# Mutations in a nanobody designed against a bacterial PqqD family protein

Target, a PqqD family protein: MSTPNEAPSLETAYRPRAELQSTVMEGEAVIVDLKSNLYFTLNATGTLVWETLERGAPLREAVARLQEHFEVTEAQARADVESLAKELLSSGLIHPRAD

Starting nanobody, numbered sequentially along the chain: QVQLQESGGGTVQPGGSLKLSCSAAPELFSRLRLNGWFRQAPGQEREFVAGIISNGLLSYYADSVKGRFTISRDNAMNAVYLQMNSVKAEDTAVYYCAARDPLDRRRDPASAQYWGQGTQVTVSS

In silico complex, binder last:
Amino acid sequence: MSTPNEAPSLETAYRPRAELQSTVMEGEAVIVDLKSNLYFTLNATGTLVWETLERGAPLREAVARLQEHFEVTEAQARADVESLAKELLSSGLIHPRAD
Amino acid sequence: QVQLQESGGGTVQPGGSLKLSCSAAPELFSRLRLNGWFRQAPGQEREFVAGIISNGLLSYYADSVKGRFTISRDNAMNAVYLQMNSVKAEDTAVYYCAARDPLDRRRDPASAQYWGQGTQVTVSS
């Protein structure tokens, strides 16, 4: 058995990698990753997800917060959160929270 | 056959601005997980410039263009853009847009990437 594609789980809490430098400017997050030498930006929706991850909350809380703050269906909010989390995982910006 | 089409290249003075466009057939555009820009200067390897995920929530940039270039996505126009500001001589290159099909589970790198033909950007001396 293998899990070659790491799929995000709504029940899992994720954390940003400790070495990242991030700040929020005008409601949009900016993240600097010196390991990859890349500079990331998140729009307002993505920033809300990022802030949820910074608090150590599970991804399903990010879905709920998107529905509270934006006019989106649960299905669209879930798709957005899953897509963003998958990209953040594959870019090495977040990891599952250690327990 | 070319599946992505770049436009907007040309000559620009140092410190100036230029906007590049990348368009794709609607079916390809809506399927792509990641659209990005790469560039290649004469005698150099192709290097990453900027990328954006399909839902637009996350964009990312090489350090060399940080704060100067902005990638954006317009799903209604089936297009991705690269706004180049404060350009420098080292930005002179052929710019390529590129994409990867996130639904291709075969994981063949050659079949998983789509490239345009390139558009030349020249920062005048």
């Amino acid at each position: 058995m293998s899990t070659p594609n790491e799929a995000p789980s709504l029940e899992t809490a994720y954390r940003p990698r400790a070495e990242l430098q991030s700040t929020v400017m005008e409601g949009e997050a900016v993240i600097v990753d010196l390991k990859s030498n890349l500079y990331f930006t998140l729009n307002a929706t993505g920033t809300l997800v990022w802030e949820t991850l910074e608090r150590g909350a599970p991804l399903r809380e990010a879905v709920a917060r998107l529905q509270e703050h934006f006019e989106v269906t649960e299905a669209q909010a879930r798709a957005d959160v899953e897509s963003l989390a998958k990209e953040l995982l594959s870019s090495g910006l977040i990891h599952p929270r250690a327990d | 056959q070319v599946q992505l089409q770049e436009s907007g290249g040309g000559t620009v003075q140092p410190g100036g601005s230029l906007k590049l466009s990348c368009s794709a057939a609607p079916e390809l555009f809506s399927r792509l997980r990641l659209n990005g820009w790469f560039r290649q200067a004469p005698g150099q390897e192709r290097e990453f410039v900027a990328g954006i995920i399909s839902n637009g929530l996350l964009s990312y940039y090489a350090d060399s263009v940080k704060g100067r270039f902005t990638i954006s996505r317009d799903n209604a126009m089936n297009a991705v853009y690269l706004q180049m500001n404060s350009v420098k001589a080292e930005d002179t290159a052929v710019y390529y847009c590129a994409a990867r099909d996130p639904l291709d589970r075969r994981r063949d790198p050659a079949s998983a990437q789509y490239w345009g033909q390139g558009t030349q950007v020249t920062v005048s001396s």

All structures and binding effects described here were computed rather than measured.

## CDR2 and the target's strand

The first mutant combined G56N, L57F, S59P and Y60F in the binder's CDR2. Gly56 had grazed target Asn43, while Leu57 had hydrogen-bonded to the Asn43 backbone and packed against Asn43, Thr45, Gly46 and Leu84. Ser59 had paired its backbone with target Thr41, and Tyr60 had rested on Phe40. With these mutations, predicted binding got far worse. No reliable pose emerged. Proline lacks the amide hydrogen used in strand pairing, which made S59P a plausible but unproven cause.

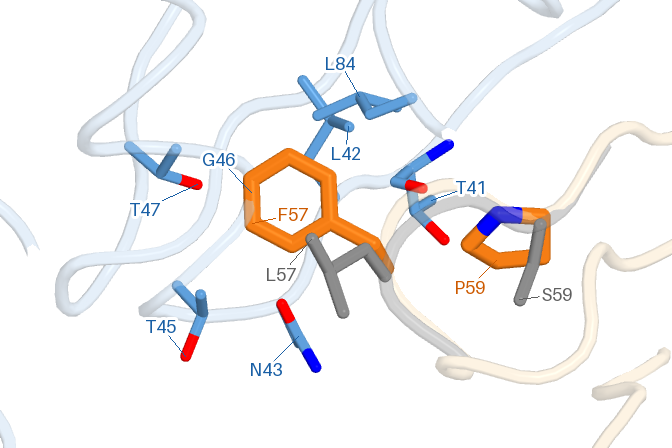
L57F and S59P, laid onto the earlier pose near target Thr41, Asn43 and Leu84, with old side chains gray, new ones orange and target residues blue. The close-ups each come from a single predicted structure, whose polar contacts are dashed; the discussion ignores those that don't recur across predictions.

The next mutant carried R33Y, I53K, S59H and Y60I. In CDR1, Arg33 had formed a salt bridge with target Glu87 while lying close to Lys86. Ile53 had packed on target Leu84 and Glu87, Ser59 had paired with Thr41, and Tyr60 had touched Phe40. This set, placed in the running best, appeared unfavorable to predicted binding. His59 kept the backbone pairing and Ile60 added target Leu38, but Tyr33 had no stable partner and Lys53 left Leu84. Losing the salt bridge and that hydrophobic contact may have outweighed small gains nearby.

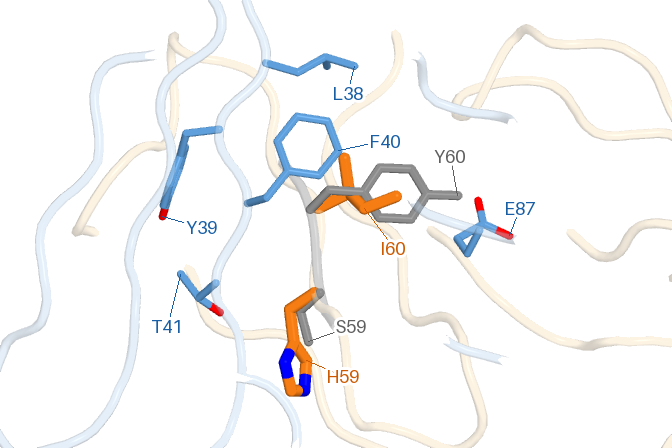
Y60I and S59H beside target Leu38, Phe40, Thr41 and Glu87.

## The target's charged helix

R33E and R106E reversed two binder charges. Arg33 had bridged to target Glu87 at the price of sitting near the positive Lys86, and Arg106, in CDR3, had made no lasting contact. The pair pushed predicted binding upward and was carried forward. Glu33 formed a salt bridge with target Lys86, while Glu106 remained free. Turning repulsion from Lys86 into attraction was the likeliest explanation, although the two mutations were not separated.

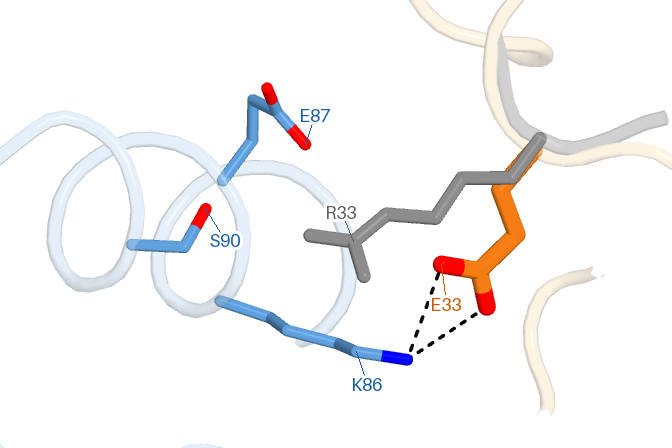
R33E beside target Lys86, Glu87 and Ser90.

## The hydrophobic patch beneath CDR2

L58G and Y60F were tested together. Binder Leu58 had nestled among target Phe40, Leu42, Leu84, Glu87 and Leu88, between the strand and a helix. Tyr60 had packed on Phe40 and, in this model, hydrogen-bonded to Glu87. When it came to this pair, computed binding fell sharply. The complex could not be modelled with confidence. Glycine would leave the hydrophobic pocket empty and loosen the backbone, and phenylalanine lacks the hydroxyl that could reach Glu87.

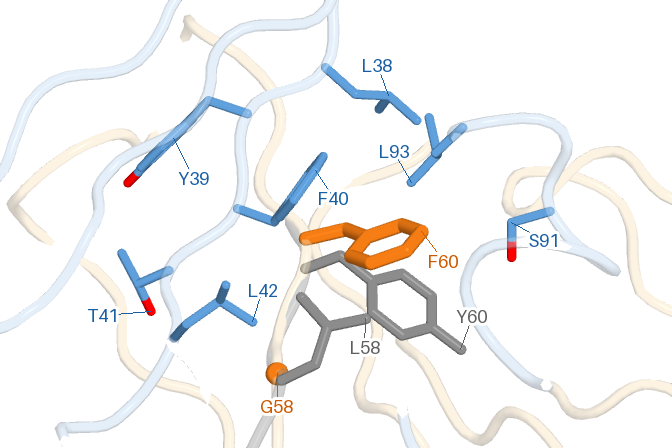
L58G and Y60F near target Leu38, Phe40, Leu42 and Leu93.

Another mutant combined L34V, L57M, D104Y and D108G. Of the original residues, only Leu57 had held the target, through a backbone hydrogen bond with Asn43 and packing on Thr45, Gly46 and Leu84. In the running best, the combination seemed favorable to predicted binding, and all four mutations were kept. Met57 preserved those contacts and also packed on target Asn43 and Asp80. Val34 and Tyr104 stayed clear and Gly108 brushed target Ser90, while binder Glu106 and Pro109 gained contacts with target Pro4 and Leu38, respectively. The long, flexible methionine may have fitted the helical surface better, but a reshaped CDR3 could also have contributed.

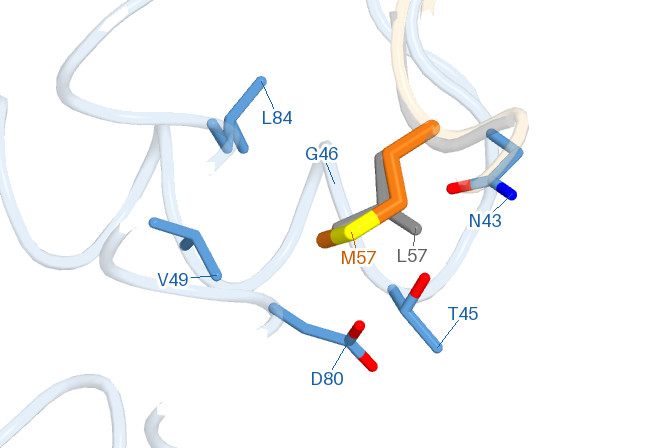
L57M among target Asn43, Thr45, Gly46, Val49, Asp80 and Leu84.

L58R was then joined by P102G, R105A and G108Q. Leu58 had filled the hydrophobic pocket, and Pro102 and Gly108 had skimmed target Asn5 and Ser90, respectively. Arg105 had lain against target Lys86 and Ser90 and formed a salt bridge with Glu87. These mutations drove predicted binding far downward. No dependable pose was found. Burying a charged arginine among leucines and a phenylalanine would be costly, and was probably more disruptive than the CDR3 changes.

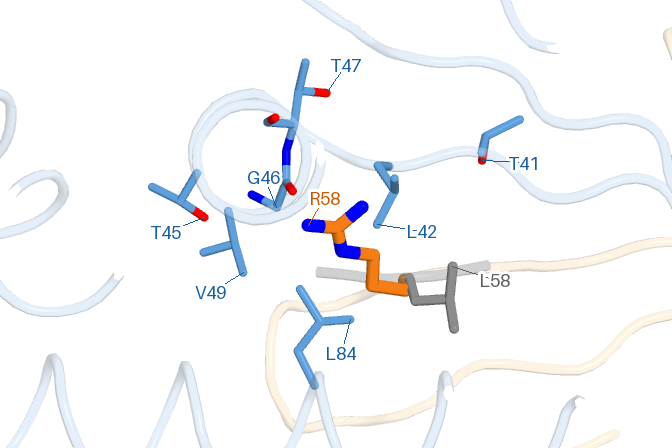
L58R, laid onto the earlier pose near target Leu42, Val49 and Leu84.

L58F and S59N altered the pocket residue and its neighbor, whose backbone had paired with target Thr41. For this mutant, modelled binding became far worse. Phe58 kept the leucine's partners and reached target Leu93, and Asn59 added a hydrogen bond to Thr41. However, binder Ile53 lost target Leu84, Gly56 lost its hydrogen bond to Asn43, and Pro109 lost Ser91. The larger ring may have wedged the surrounding interface apart, so that local gains did not amount to a better fit.

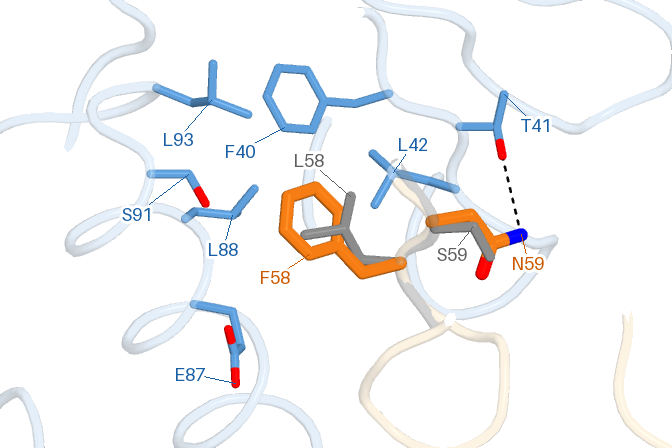
L58F and S59N beside target Phe40, Thr41, Leu42, Leu88 and Leu93.

The following mutant carried L58I, Y60I, P102R and E106K. Leu58 had occupied the pocket and Tyr60 had leaned on target Phe40, while Pro102 and Glu106 had lain by Asn5 and Pro4 near the target's N terminus. Introduced into the running best, the set looked strongly unfavorable to predicted binding. Ile58 fell short of target Leu88, although Ile60 added Leu38 and Glu87. Neither new basic residue found a partner, and binder Arg105 and Pro109 lost some packing. Isoleucine branches closer to the backbone than leucine and may have filled the pocket less deeply.

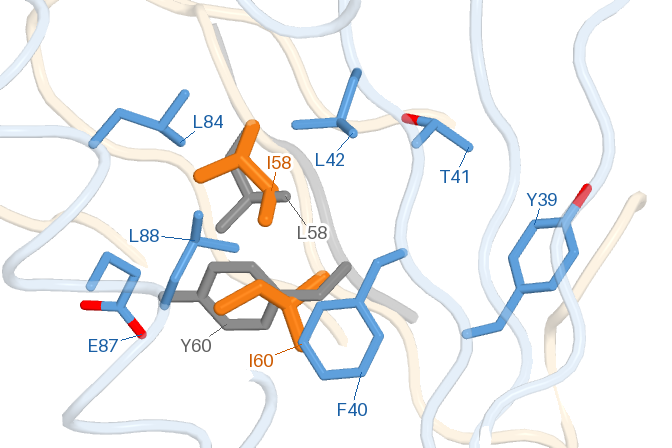
L58I and Y60I near target Phe40, Leu42, Leu84, Glu87 and Leu88.

L58I was also tested with Y60R, R105I and E106R. Besides the pocket contacts of Leu58, these positions had supplied Tyr60's packing on target Phe40, Arg105's hold on Lys86, Glu87 and Ser90, and Glu106's contact with Pro4. Together they pushed computed binding steeply downward. Arg60 bridged to target Glu87 and hydrogen-bonded to Ser91, but Ile58 again missed Leu88. Ile105 and Arg106 were unengaged, and binder Pro109 left Leu38 and Ser91. The new polar bonds apparently could not make up for poorer packing.

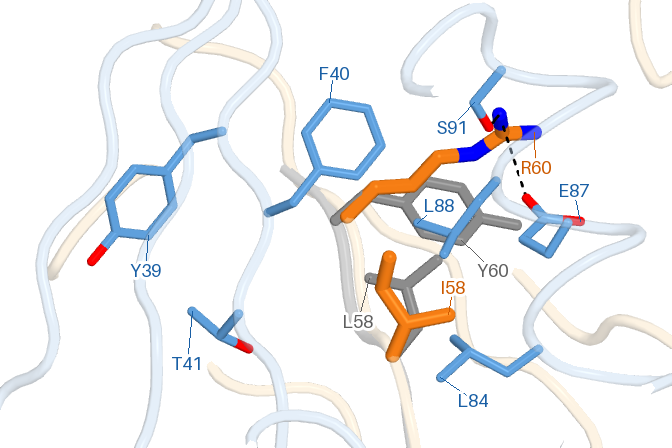
L58I and Y60R near target Phe40, Glu87, Leu88 and Ser91.

G56Y, L58M, P102T and R105E came next. Gly56 had hydrogen-bonded through its backbone to target Asn43, Leu58 had sat in the pocket, Pro102 had grazed Asn5, and Arg105 had bridged to Glu87. With this combination, predicted binding got worse. Tyr56 kept the hydrogen bond, and Met58 retained all of the leucine's partners. Thr102 brushed target Lys86, Glu105 made no stable contact, and binder Met57 and Glu106 lost packing on Asn43 and Pro4, respectively. Methionine may have mimicked leucine reasonably well, but the loss could not be assigned to one mutation.

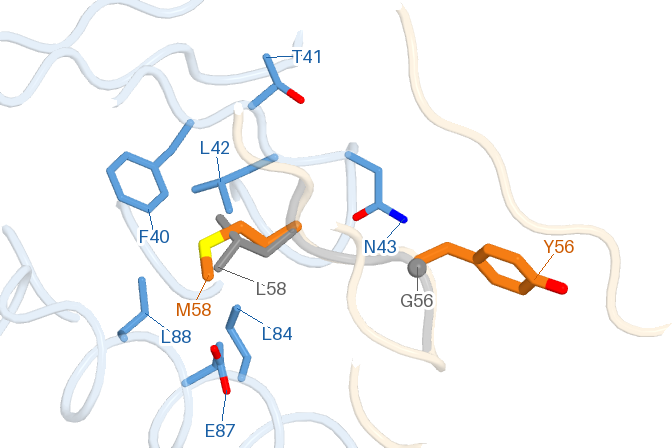
L58M and G56Y near target Phe40, Leu42, Asn43, Leu84 and Leu88.

## CDR3 and the rim of the interface

L103S and R105K changed a binder leucine that had barely reached target Asn5 and the arginine that had contacted Lys86, Glu87 and Ser90. It seemed that the pair, placed in the running best, was inconsequential for predicted binding, and it was not retained. Neither new residue held the target, and binder Glu106 left Pro4. Meanwhile, the Glu33 bridge to target Lys86 and the Tyr60 hydrogen bond to Glu87, which came and went between models, reappeared. The charged helix could apparently be satisfied in more than one way.

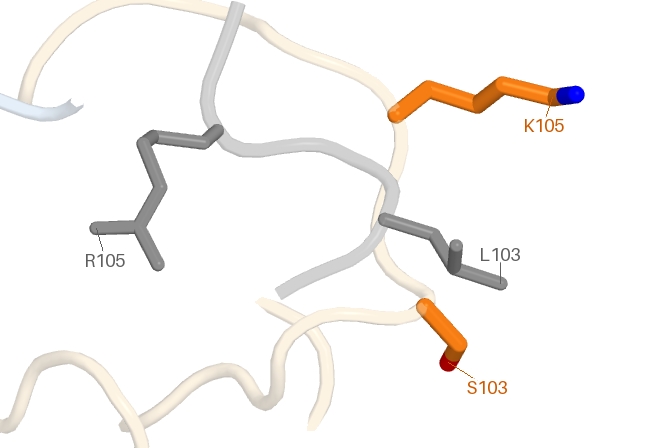
R105K and L103S, with the old binder laid onto the new pose and no target residue close enough to be drawn.

S59Y and E106Y placed tyrosines where Ser59 had paired with target Thr41 and Glu106 had touched Pro4. They sent predicted binding far downward. Tyr59 kept the backbone pairing and packed on Thr41. Tyr106 settled on target Ser90, while binder Arg105 shifted to Pro4 and gave up Lys86, Glu87 and Ser90. Since the Arg105 contacts had just proved dispensable, this rearrangement did not readily explain so large a drop. Bulk at either position remained a possible cause.

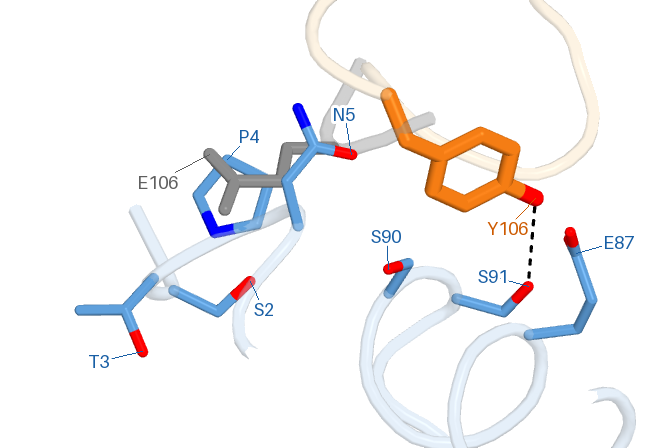
E106Y near target Pro4, Asn5, Glu87, Ser90 and Ser91.

S59A and Q113N were combined with L103S and R105K. Ser59 had paired with target Thr41, Gln113 had been free, Leu103 had grazed Asn5, and Arg105 had bridged to Glu87. In this case, computed binding stayed about where it was, and the running best stood. Ala59 preserved the backbone pairing, and the three new CDR3 residues made no lasting contact. Binder Glu33 and Tyr60 again engaged the helix, while Arg107 drew near the like-charged target Lys86. The result suggested that position 59 contributed through its backbone and did not need the serine hydroxyl.

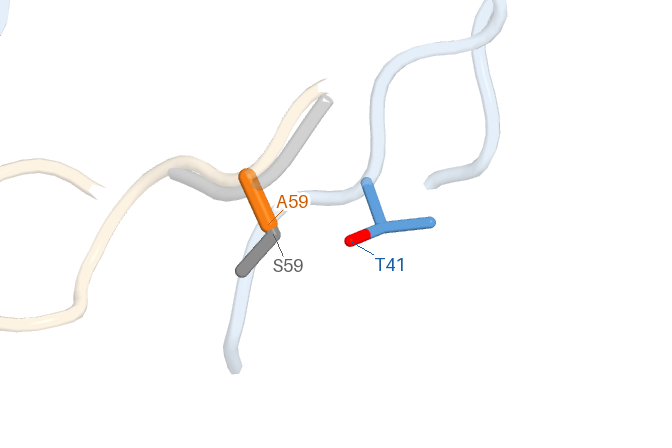
S59A beside target Thr41.

A further mutant carried I53T, Y60F, P102L and G108K. Ile53 had packed on target Leu84 and Glu87 and Tyr60 on Phe40, whereas Pro102 and Gly108 had only skimmed Asn5 and Ser90. Added to the running best, these appeared highly unfavorable to modelled binding. Phe60 stayed on Phe40, but Thr53 lost Leu84. Leu102 and Lys108 were unengaged, and binder Glu106 and Pro109 lost their packing. The smaller, polar threonine probably covered Leu84 poorly, and replacing a proline and a glycine may have altered the shape of CDR3.

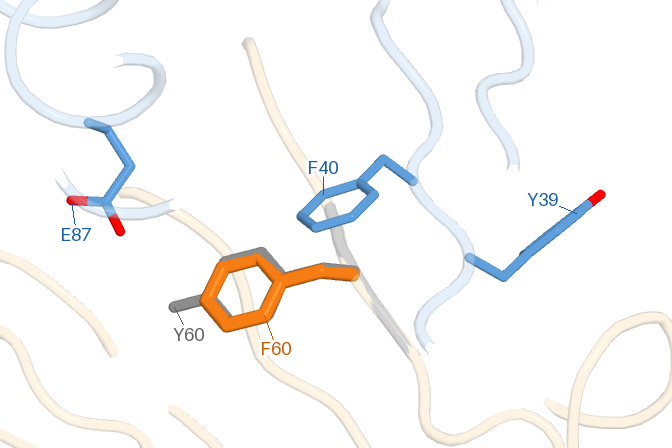
Y60F near target Tyr39, Phe40 and Glu87.

L103S was then paired with E106R, at positions that had lain by target Asn5 and Pro4, respectively. The pair moved predicted binding essentially nowhere and was not kept. Ser103 made no contact, and Arg106 only brushed Pro4 and Asn5. Binder Arg105 lost its bridge to target Glu87 as Tyr60 gained a hydrogen bond there. Restoring the original arginine at 106 thus cost little, hinting that the earlier gain from charge reversal had come mainly from R33E.

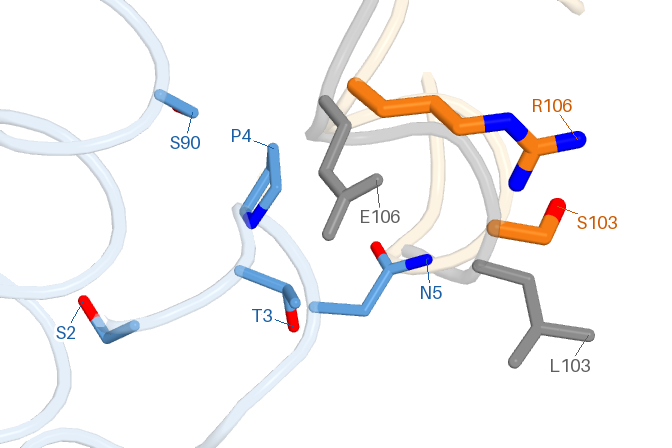
E106R and L103S near target Ser2, Thr3, Pro4, Asn5 and Ser90.

S54A, L103S, A110L and A112F involved positions that had been clear of the target, apart from Leu103's slight contact with Asn5. With these four, predicted binding got better, and the mutant became the running best. Leu110 just reached target Leu38, and the other new residues had no stable partners. Binder Asp63 lost its backbone pairing with target Asn37, and Arg105 lost Glu87 and Ser90. The contacts did not explain the gain. Because L103S had appeared in several neutral mutants, the other mutations may have helped, perhaps by steadying the loops.

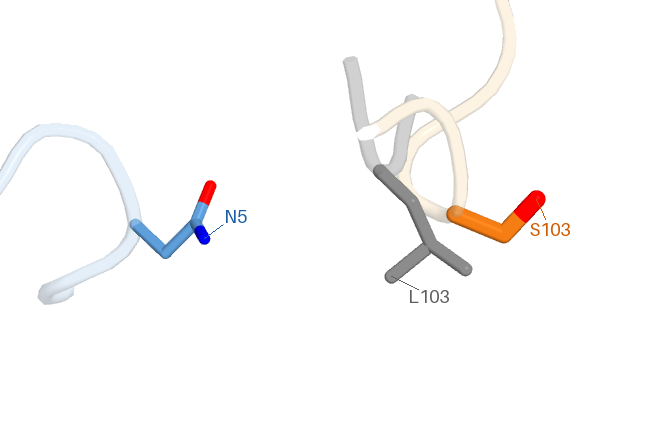
L103S near target Asn5.

## CDR2 against the target's helices

N55W and M57W introduced two tryptophans. Asn55 had lightly touched target Asp80 and Ser83, and Met57 had bonded to the Asn43 backbone and packed on Asn43, Thr45, Gly46, Asp80 and Leu84. In the running best, the pair seemed unfavorable to predicted binding. Trp55 hydrogen-bonded to Asp80. Trp57 kept the backbone bond and reached target Leu66, but no longer packed on Asn43. The rigid rings may have fitted this surface less comfortably, although the contacts alone showed little reason for a loss.

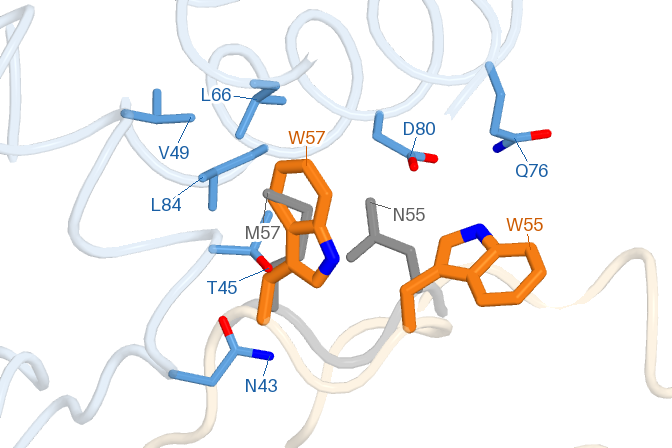
M57W and N55W near target Asn43, Thr45, Leu66, Asp80 and Leu84.

E33D, I53L, L58A and Y60L were tested as a group. Glu33 had bridged to target Lys86, Ile53 had packed on Leu84 and Glu87, Leu58 had filled the pocket, and Tyr60 had rested on Phe40. The group pushed computed binding far downward. The shorter Asp33 lost Lys86 yet stayed near the like-charged Glu87, Leu53 lost Leu84, and Ala58 only grazed target Thr41, Leu42 and Leu84. Leu60 added Leu38, and binder Tyr61 and Asp63 gained contacts along the strand. The largely vacant pocket was probably the main cost.

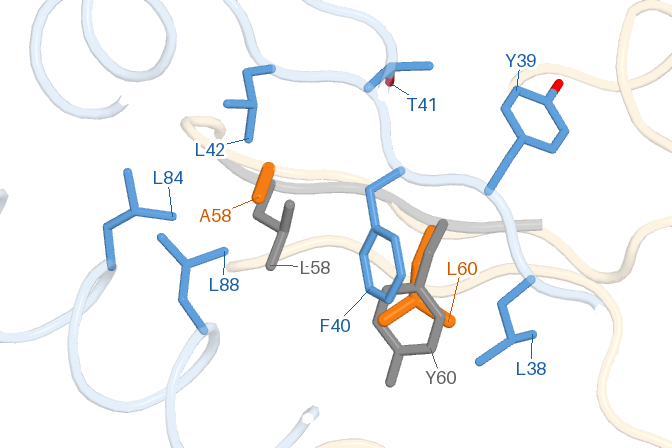
L58A and Y60L near target Leu38, Phe40, Leu42, Leu84 and Leu88.

## What the predictions favored

The best design carried R33E, L34V, S54A, L57M, L103S, D104Y, R106E, D108G, A110L and A112F. Its interface was modelled with confidence, and its predicted binding was far better than that of the starting nanobody.

Best design: QVQLQESGGGTVQPGGSLKLSCSAAPELFSRLEVNGWFRQAPGQEREFVAGIIANGMLSYYADSVKGRFTISRDNAMNAVYLQMNSVKAEDTAVYYCAARDPSYRERGPLSFQYWGQGTQVTVSS

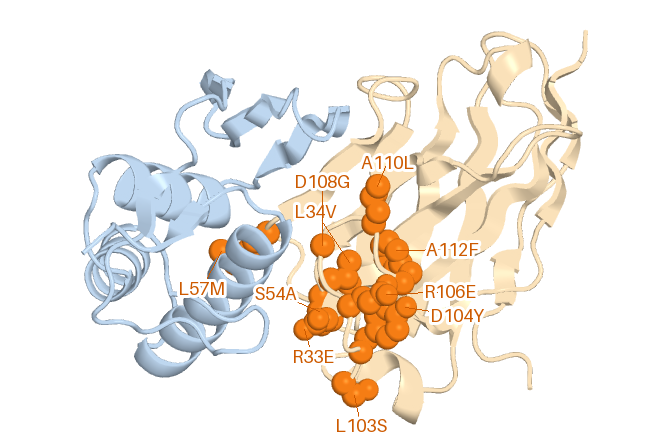
The whole final complex, with the target pale blue, the binder pale orange and side chains that differ from the start as orange spheres.

The predictions favored a binder that paired its backbone with the target's strand and adjoining loop, through binder positions 57, 59 and 61 against target Asn43, Thr41 and Tyr39. Beside this pairing, leucine at 58 filled the pocket formed by target Phe40, Leu42, Leu84 and Leu88. Every mutant that replaced it fared worse, though none changed it alone. The preferred neighbors were isoleucine at 53 over target Leu84, methionine at 57 reaching Asp80, a small serine or alanine at 59, and tyrosine at 60 on Phe40.

Around this core, the models favored glutamate at binder position 33 for target Lys86, with binder Arg100 bridging to Glu87. Binder Phe48 and Pro109 covered target Leu38, and Tyr61 and Lys66 packed on Tyr39. Positions 103, 105 and 106 tolerated some substitution. The changes to avoid, judging from mutants that each combined several, were smaller, beta-branched, aromatic or charged residues at 58, proline or bulky residues at 59, paired tryptophans at 55 and 57, and substitutions that pulled position 53 off target Leu84.